# Minibinder variants against Streptomyces peptidase M23

Target, peptidase M23 from Streptomyces: MRVRSFFAAAALALGTIALNTAPAQAAYDDGVCNSGELCMYYHSTEYGASSFRDFYDEAPNHHLEVFLSSGAGKGQVVGNNASSAKCAGTRYNYAIFFNSNFNGQRHNHTCDGVRRNTPGWLQNNNASSYEPF

Starting binder: MSDRERKLRRYRHRKELRRALNGSFAELLEELKTATLVLQLRFNDLADGDITEDEREVIIDFIEVMIEEIEDIIEDMEEVLQ

Computed backbone of the complex, before any changes:
């Protein structure tokens, strides 16, 4: 009973035309900061161009991921190496944690589409994140 | 469509894509481990006294979708074993 696979293929692979218009469904976790994602930046806001890594909802271990977008830090590991963040799309926050697997001190980052520095205790000390609401 | 429904639809779709990309038993097992950790976090958030009624409803909806996702992951793992 694999009706979802045909429906998903029809939705994603509508393929002949729609694939060219909606990277958002295939664009998560890919170095493009889309609505609904947390984007963690290598640099704090006072520096120049900065690479970021995007996460859709849960990221249990930032140490398994690298910065993907253009800019300083690209290709470096994200864990303990990000100093600012941005999220948008709803009124809900992203939670960013000091330790992997959603452990340690938690910072609720406001998702208003503005890139902001994480708190000093979390800068270069990030390890996991998720969207609680 | 409400923002809540749109968020749940995007969440469900992302999980389906992620599962479709994870084909091996080992990859499915890691996805299952992550889902159980996040499920526990969502229950902890549900027990927090400071959330609004709207936030409570969103958490409950995510829990329901996550249970469906866990069932689907287990089904795919069973197929790999056969």
């Amino acid at each position: 009973m694999r009706v979802r696979s045909f429906f998903a293929a029809a939705a994603l692979a509508l393929g002949t035309i729609a694939l060219n218009t909606a990277p958002a469904q295939a664009a998560y976790d890919d170095g493009v900061c889309n609505s609904g994602e947390l984007c963690m930046y290598y640099h704090s806001t006072e520096y120049g161009a900065s690479s970021f890594r995007d996460f859709y909802d849960e990221a249990p271990n930032h140490h398994l991921e690298v910065f993907l977008s253009s800019g300083a830090g690209k290709g470096q590991v994200v864990g303990n190496n990000a100093s600012s963040a941005k999220c948008a799309g709803t009124r809900y926050n992203y939670a960013i944690f000091f330790n992997s697997n959603f452990n340690g001190q938690r910072h609720n980052h406001t998702c208003d589409g503005v890139r902001r520095n994480t708190p000093g205790w979390l800068q270069n000390n990030n390890a996991s994140s998720y969207e609680p609401f | 469509m409400s923002d809540r429904e749109r968020k749940l639809r995007r969440y469900r779709h992302r999980k389906e894509l992620r599962r479709a990309l994870n084909g091996s038993f080992a990859e499915l097992l890691e996805e299952l481990k992550t889902a159980t950790l996040v499920l526990q976090l969502r229950f902890n958030d549900l027990a927090d006294g400071d959330i609004t009624e709207d936030e409570r409803e969103v958490i409950i909806d995510f829990i329901e979708v996550m249970i469906e996702e866990i069932e689907d992951i287990i089904e795919d793992m069973e197929e790999v074993l056969q």

All structures and binding effects here, however plausible, are computed predictions rather than measurements.

## 1. I59M

Binder Ile59, in helix 3, rests against target Phe133. Predicted binding is reduced with methionine, so the starting design remains the current lead. The variant cannot be placed reliably on the target; a compact, branched side chain may suit this spot better than a flexible one.

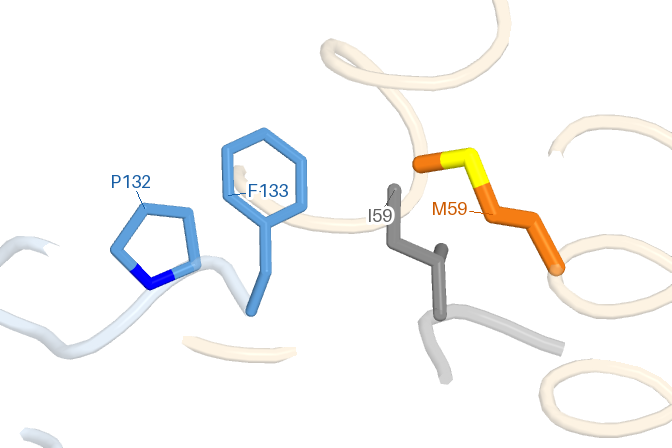
I59M near target Pro132 and Phe133, with the old side chain gray, the new one orange and target residues blue. These views use one predicted model apiece and draw its polar contacts as dashes; the text goes by what most predictions agree on, which may be fewer bonds.

## 2. E55Y and E79Q

In binder helix 3, Glu55 contacts target Phe133, while Glu79 has no consistent partner. The pair is expected to reduce affinity. No dependable binding geometry emerges, and the two effects cannot be separated.

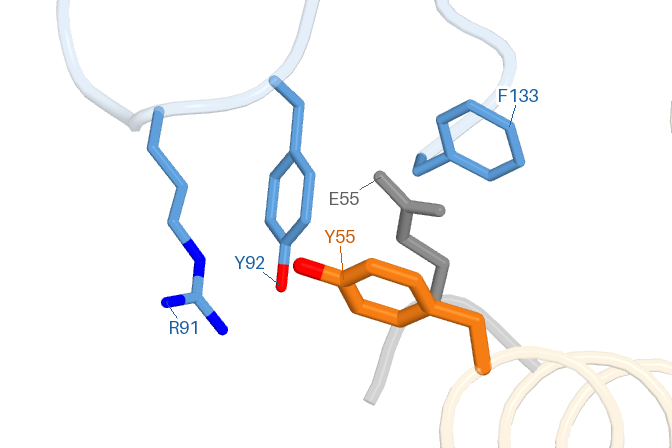
E55Y beside target Arg91, Tyr92 and Phe133.

## 3. E55W

Binder Glu55, next to target Phe133, now changes alone. Predicted binding is reduced. The complex is too uncertain to read, but a bulky ring may fit poorly where a slender, polar side chain sat.

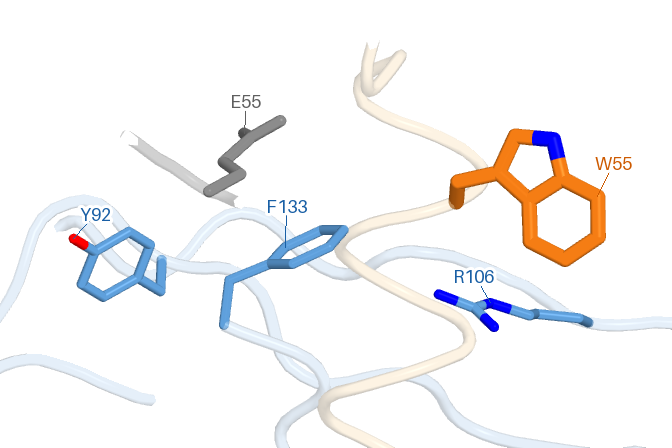
E55W with target Tyr92, Arg106 and Phe133.

## 4. Y11R and I51A

Binder Tyr11, in helix 1, touches target Asp57 and hydrogen-bonds through its backbone to target Tyr56. Binder loop residue Ile51 meets target Phe133. Together the edits are expected to reduce affinity. Without a reliable model of the complex, either could be responsible.

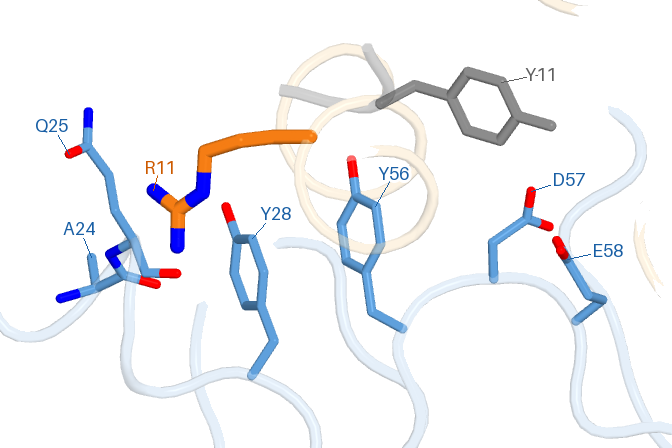
Y11R near target Tyr56, Asp57 and Glu58.

## 5. G23Y

Binder Gly23 sits in a loop and makes no lasting target contact. Predicted binding is greatly improved, and G23Y is carried forward.

Tyr23 only grazes target Arg4, but the binder repositions. Its Asp3, Arg6 and Lys7 gain salt bridges to target Arg91, Glu131 and Asp57, respectively, while some helix 1 contacts with target Tyr56 and Tyr92 disappear. The benefit may be indirect, with the loss of flexible glycine restricting the loop.

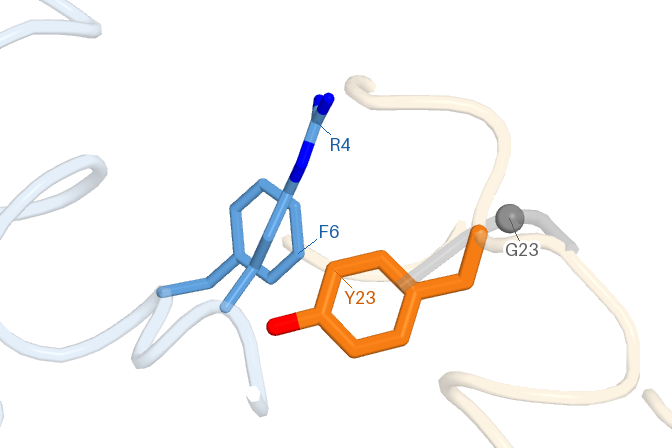
G23Y with target Arg4 and Phe6.

## 6. E30V

Binder Glu30, in helix 2, has no regular target partner. Valine is expected to reduce affinity sharply. It finds no partner either, but the binder shifts, gaining some contacts and losing others with target Glu58, Pro60 and Asn101. Local contacts do not explain this; valine's low helix propensity might.

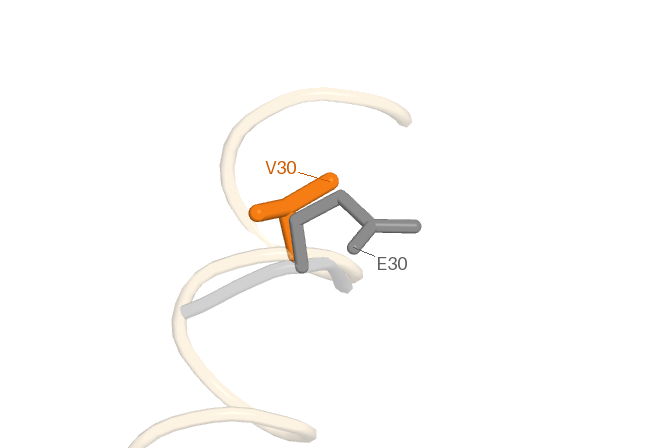
E30V, with no target residue close enough to be drawn.

## 7. V38R and F62K

Binder Val38, in helix 2, lies against target Glu58 and Phe102, and binder Phe62, in helix 3, against target Phe133. Predicted binding is greatly reduced.

Arg38 forms a salt bridge with target Glu58, and Lys62 with target Asp57 and Glu131. However, both lose their aromatic neighbours, and the binder moves, breaking helix 1 salt bridges to target Arg91 and Glu131. The new charge pairs seem a poor substitute for nonpolar packing.

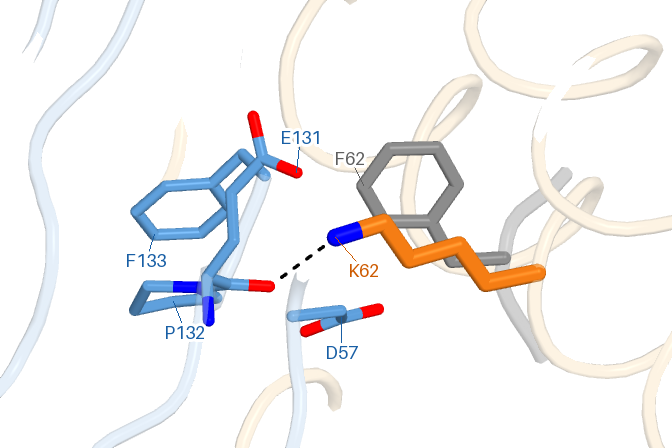
F62K among target Asp57, Glu131, Pro132 and Phe133.

## 8. K7D and L17Y

In binder helix 1, Lys7 pairs with target Asp57 and Glu131, while Leu17 has no stable target contact. These edits are expected to reduce affinity substantially. The binder's placement is uncertain. Repulsion between Asp7 and the target's acids is plausible, though Tyr17 may contribute.

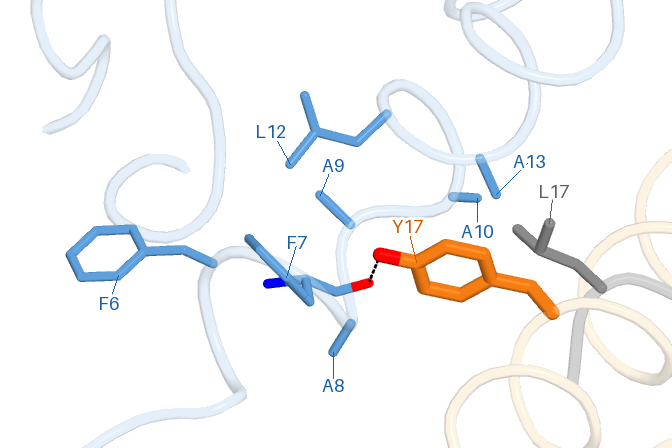
L17Y near target Phe6, Phe7 and Leu12.

## 9. R6F

Binder Arg6, in helix 1, forms a salt bridge with target Glu131. With phenylalanine, predicted binding is reduced. The ring settles against target Tyr56, and binder Arg14 and Glu31 gain salt bridges, but these apparently fail to repay the lost charge pair.

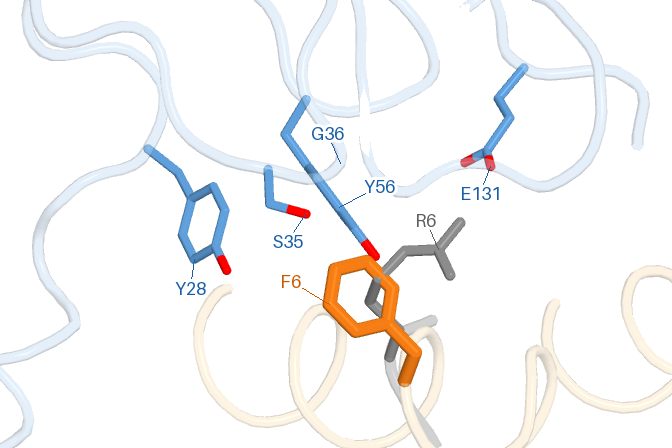
R6F with target Tyr28, Tyr56 and Glu131.

## 10. E55M

In the current lead, binder Glu55 lies against target Tyr92 and Phe133. Methionine is expected to reduce affinity greatly. No trustworthy arrangement results. Since methionine is similar in size, lost polarity is a likelier cause than bulk.

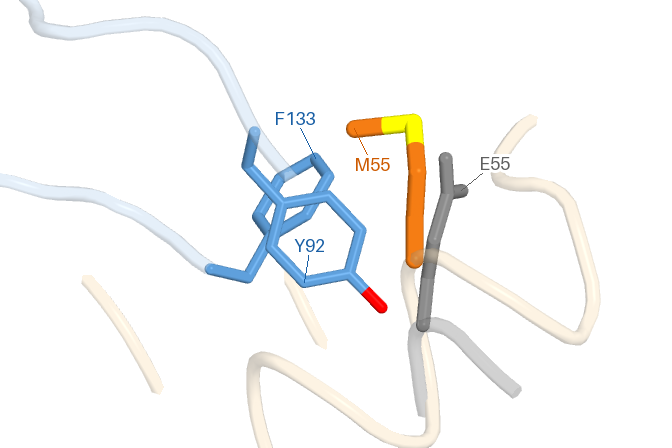
E55M beside target Tyr92 and Phe133.

## 11. I51F

Binder loop residue Ile51 has no persistent target contact in the current lead. Predicted binding is strongly reduced. The model is too uncertain for contacts to explain why, though the loop may not accommodate a larger ring.

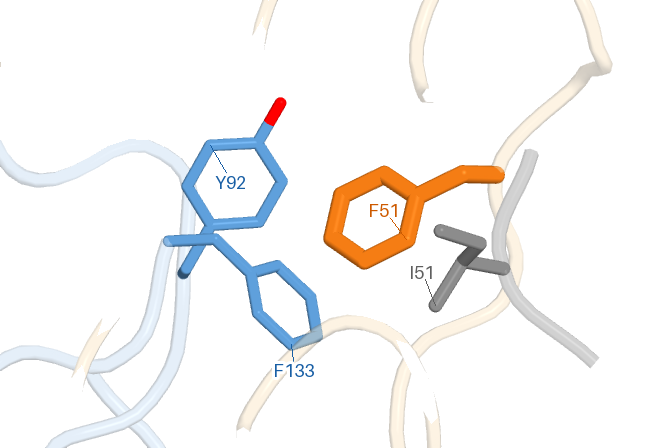
I51F near target Tyr92 and Phe133.

## 12. E27I and L41F

In binder helix 2, Glu27 pairs with target Arg4, and Leu41 nestles against target Phe102 and Tyr130. The variant is expected to reduce affinity severely, and its geometry is unresolved. Crowding among the rings or loss of the salt bridge could be the cause.

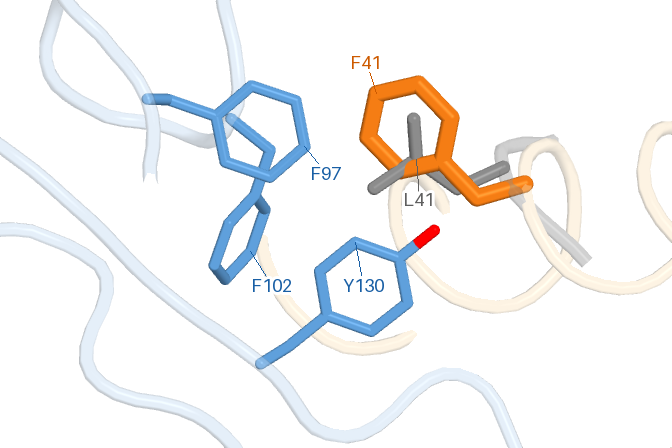
L41F with target Phe97, Phe102 and Tyr130.

## 13. Y11R and D54E

Binder Tyr11 now touches and hydrogen-bonds to target Glu58; binder Asp54, in helix 3, lacks a consistent partner. Predicted binding is improved, and both edits join the current lead.

Neither new residue holds a target contact. Elsewhere, binder Arg10 comes against target Asp57, while binder Glu69 approaches the like-charged target Glu58. These changes do not clearly explain the gain, and neither edit can be credited alone.

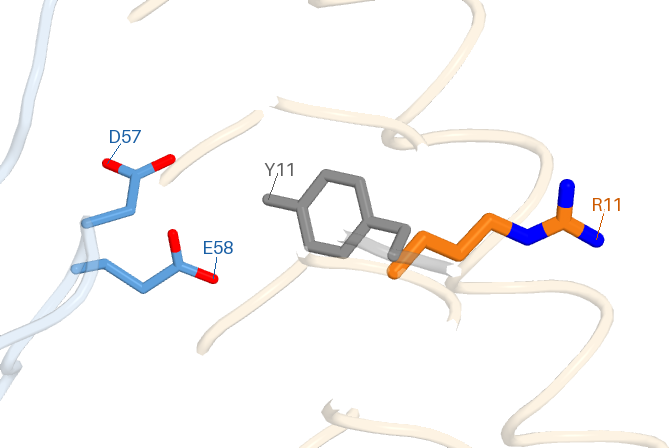
Y11R beside target Asp57 and Glu58.

## 14. R9V and E55L

Binder Arg9, in helix 1, brushes target Tyr28 and Tyr56, while binder Glu55 meets target Tyr92 and Phe133. Predicted binding is greatly reduced, with no reliable placement. This fits a preference for polarity at position 55, although Val9 could also weaken its helix.

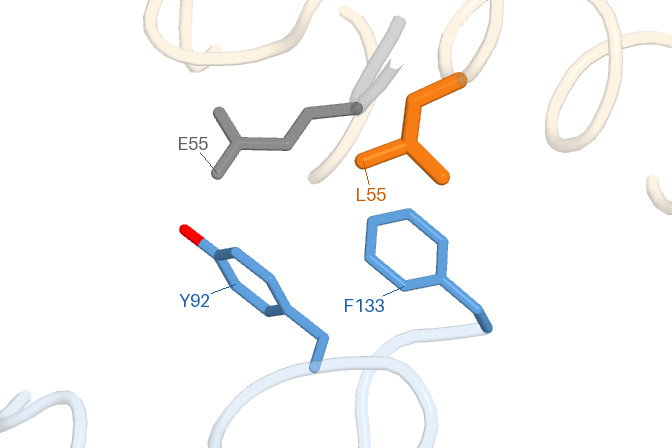
E55L with target Tyr92 and Phe133.

## 15. R10Y

Binder Arg10, in helix 1, lies along target Tyr56 and Asp57, hydrogen-bonds to the Tyr56 backbone and pairs with target Glu58. Tyrosine is expected to enhance affinity greatly, and the edit is kept.

Tyr10 rests against target Tyr28 and Tyr56. As the binder shifts, its Arg11 gains salt bridges to target Asp57 and Glu58, and its Arg6 hydrogen-bonds to target Tyr56. Binder Glu69 leaves target Glu58, and binder Glu27 loses target Arg4. The gain probably combines aromatic packing with Arg11 taking over the acidic patch.

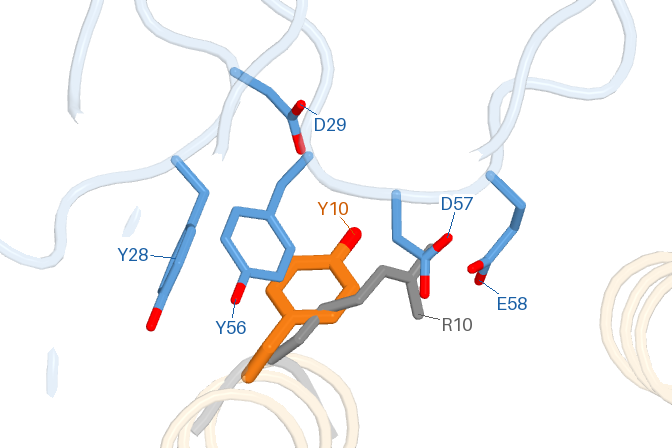
R10Y among target Tyr28, Tyr56, Asp57 and Glu58.

## 16. E54Y and I59V

Binder Glu54 now forms a salt bridge with target Arg91, and binder Ile59 touches target Phe133. Predicted binding is essentially unchanged, so the current lead stays. Tyr54 lies against target Arg91 and hydrogen-bonds to it, while Val59 still reaches target Phe133. Keeping both partners may explain the tolerance.

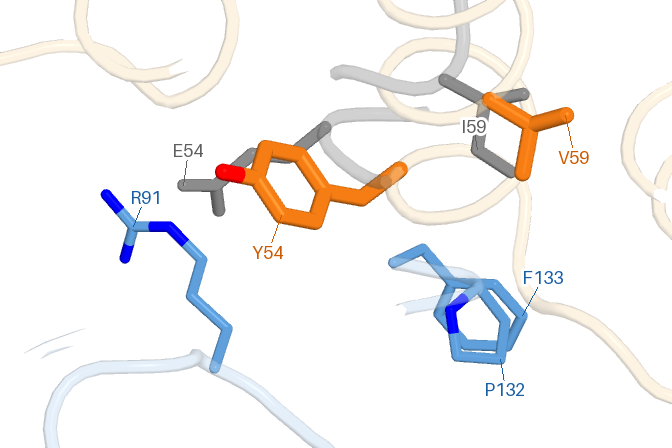
I59V and E54Y with target Arg91, Pro132 and Phe133.

## 17. R42F

Binder Arg42, in helix 2, pairs with target Asp57 and hydrogen-bonds to the backbone of target Glu131 and Pro132. The edit is expected to leave affinity about the same and is not kept. In a shifted complex, Phe42 meets target Tyr130 and Pro132, apparently trading polar bonds for comparable packing.

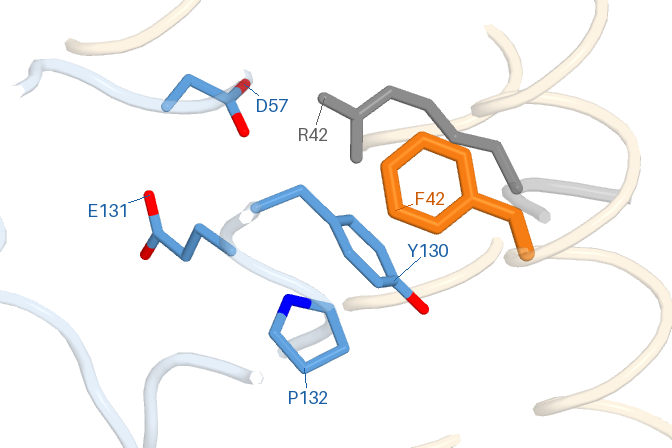
R42F near target Asp57, Tyr130, Glu131 and Pro132.

## 18. Y10F

Binder Tyr10 sits against target Tyr28 and Tyr56. Predicted binding is about unchanged, and tyrosine stays. Phe10 keeps the same neighbours, suggesting that the ring matters more than the hydroxyl.

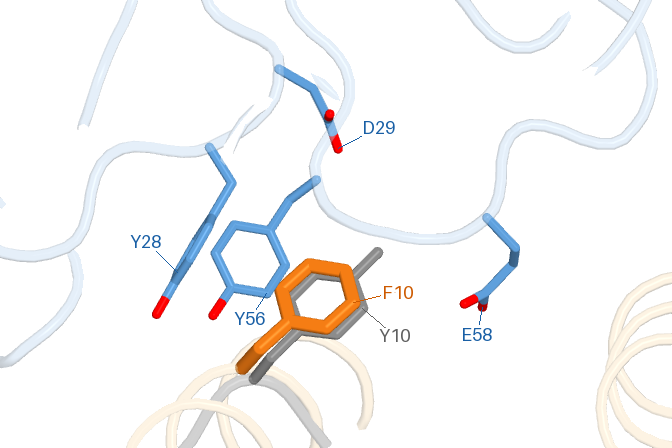
Y10F beside target Tyr28 and Tyr56.

## 19. R9A and E55Q

Binder Arg9 skims target Ala26 and Tyr28. Binder Glu55 contacts target Tyr92 and Phe133, hydrogen-bonding to the former. The pair leaves predicted binding effectively unchanged and is not carried forward. Ala9 remains peripheral, and Gln55 touches both rings without the hydrogen bond. Position 55 therefore seems to depend more on shape and polarity than on charge.

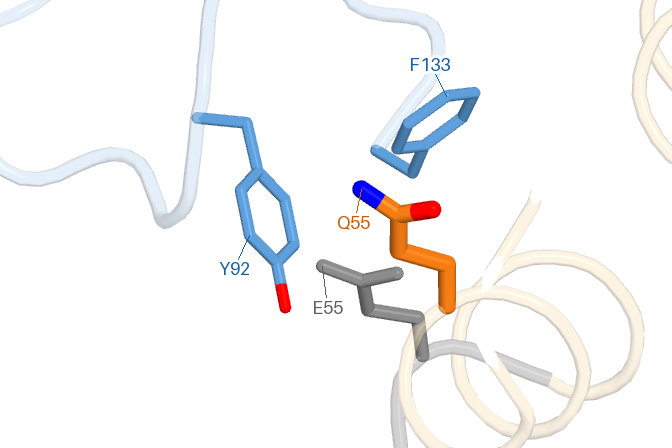
E55Q with target Tyr92 and Phe133.

## The final design

The best design carries R10Y, Y11R, G23Y and D54E. Its interface is confidently modelled, and predicted binding is greatly improved over the start.

Final binder: MSDRERKLRYRRHRKELRRALNYSFAELLEELKTATLVLQLRFNDLADGDITEEEREVIIDFIEVMIEEIEDIIEDMEEVLQ

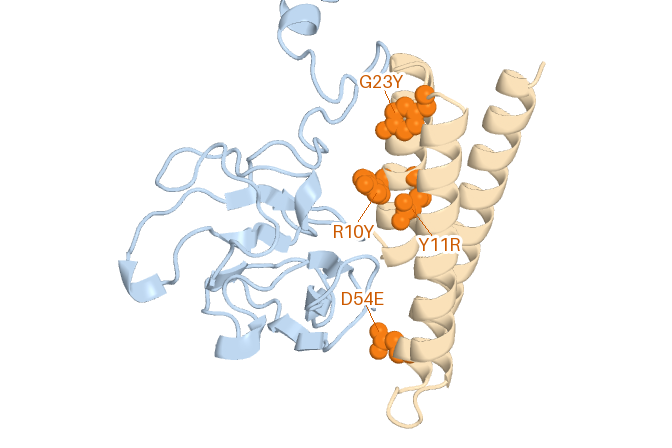
The final complex, with the target pale blue, the binder pale orange and side chains that differ from the start as orange spheres.

## What this target wants from a binder

On binder helix 1, the predictions favor an aromatic ring at position 10 against target Tyr28 and Tyr56. Around it, positive side chains at 6, 7 and 11 meet the target's acidic Asp57, Glu58 and Glu131. Binder Asp3 pairs with target Arg91.

On helix 2, the models favor aliphatic Leu37, Val38 and Leu41 over the target's Phe102 and Tyr130 patch, with binder Asp45 pairing with target Arg106. Binder position 42 accepts arginine or phenylalanine.

Binder Ile51, Val58, Ile59 and Phe62 give target Phe133 a nonpolar surround. Beside them, the predictions favor glutamate or glutamine at 55, and allow glutamate or tyrosine at 54. Away from the main interface, they prefer tyrosine to glycine at loop position 23.

The predictions disfavor aromatic or nonpolar residues at binder position 55, phenylalanine at 6 or 51, methionine at 59 and valine at 30. Paired edits also caution against reversing the charge at 7 or exchanging packing at 38 and 62 for salt bridges.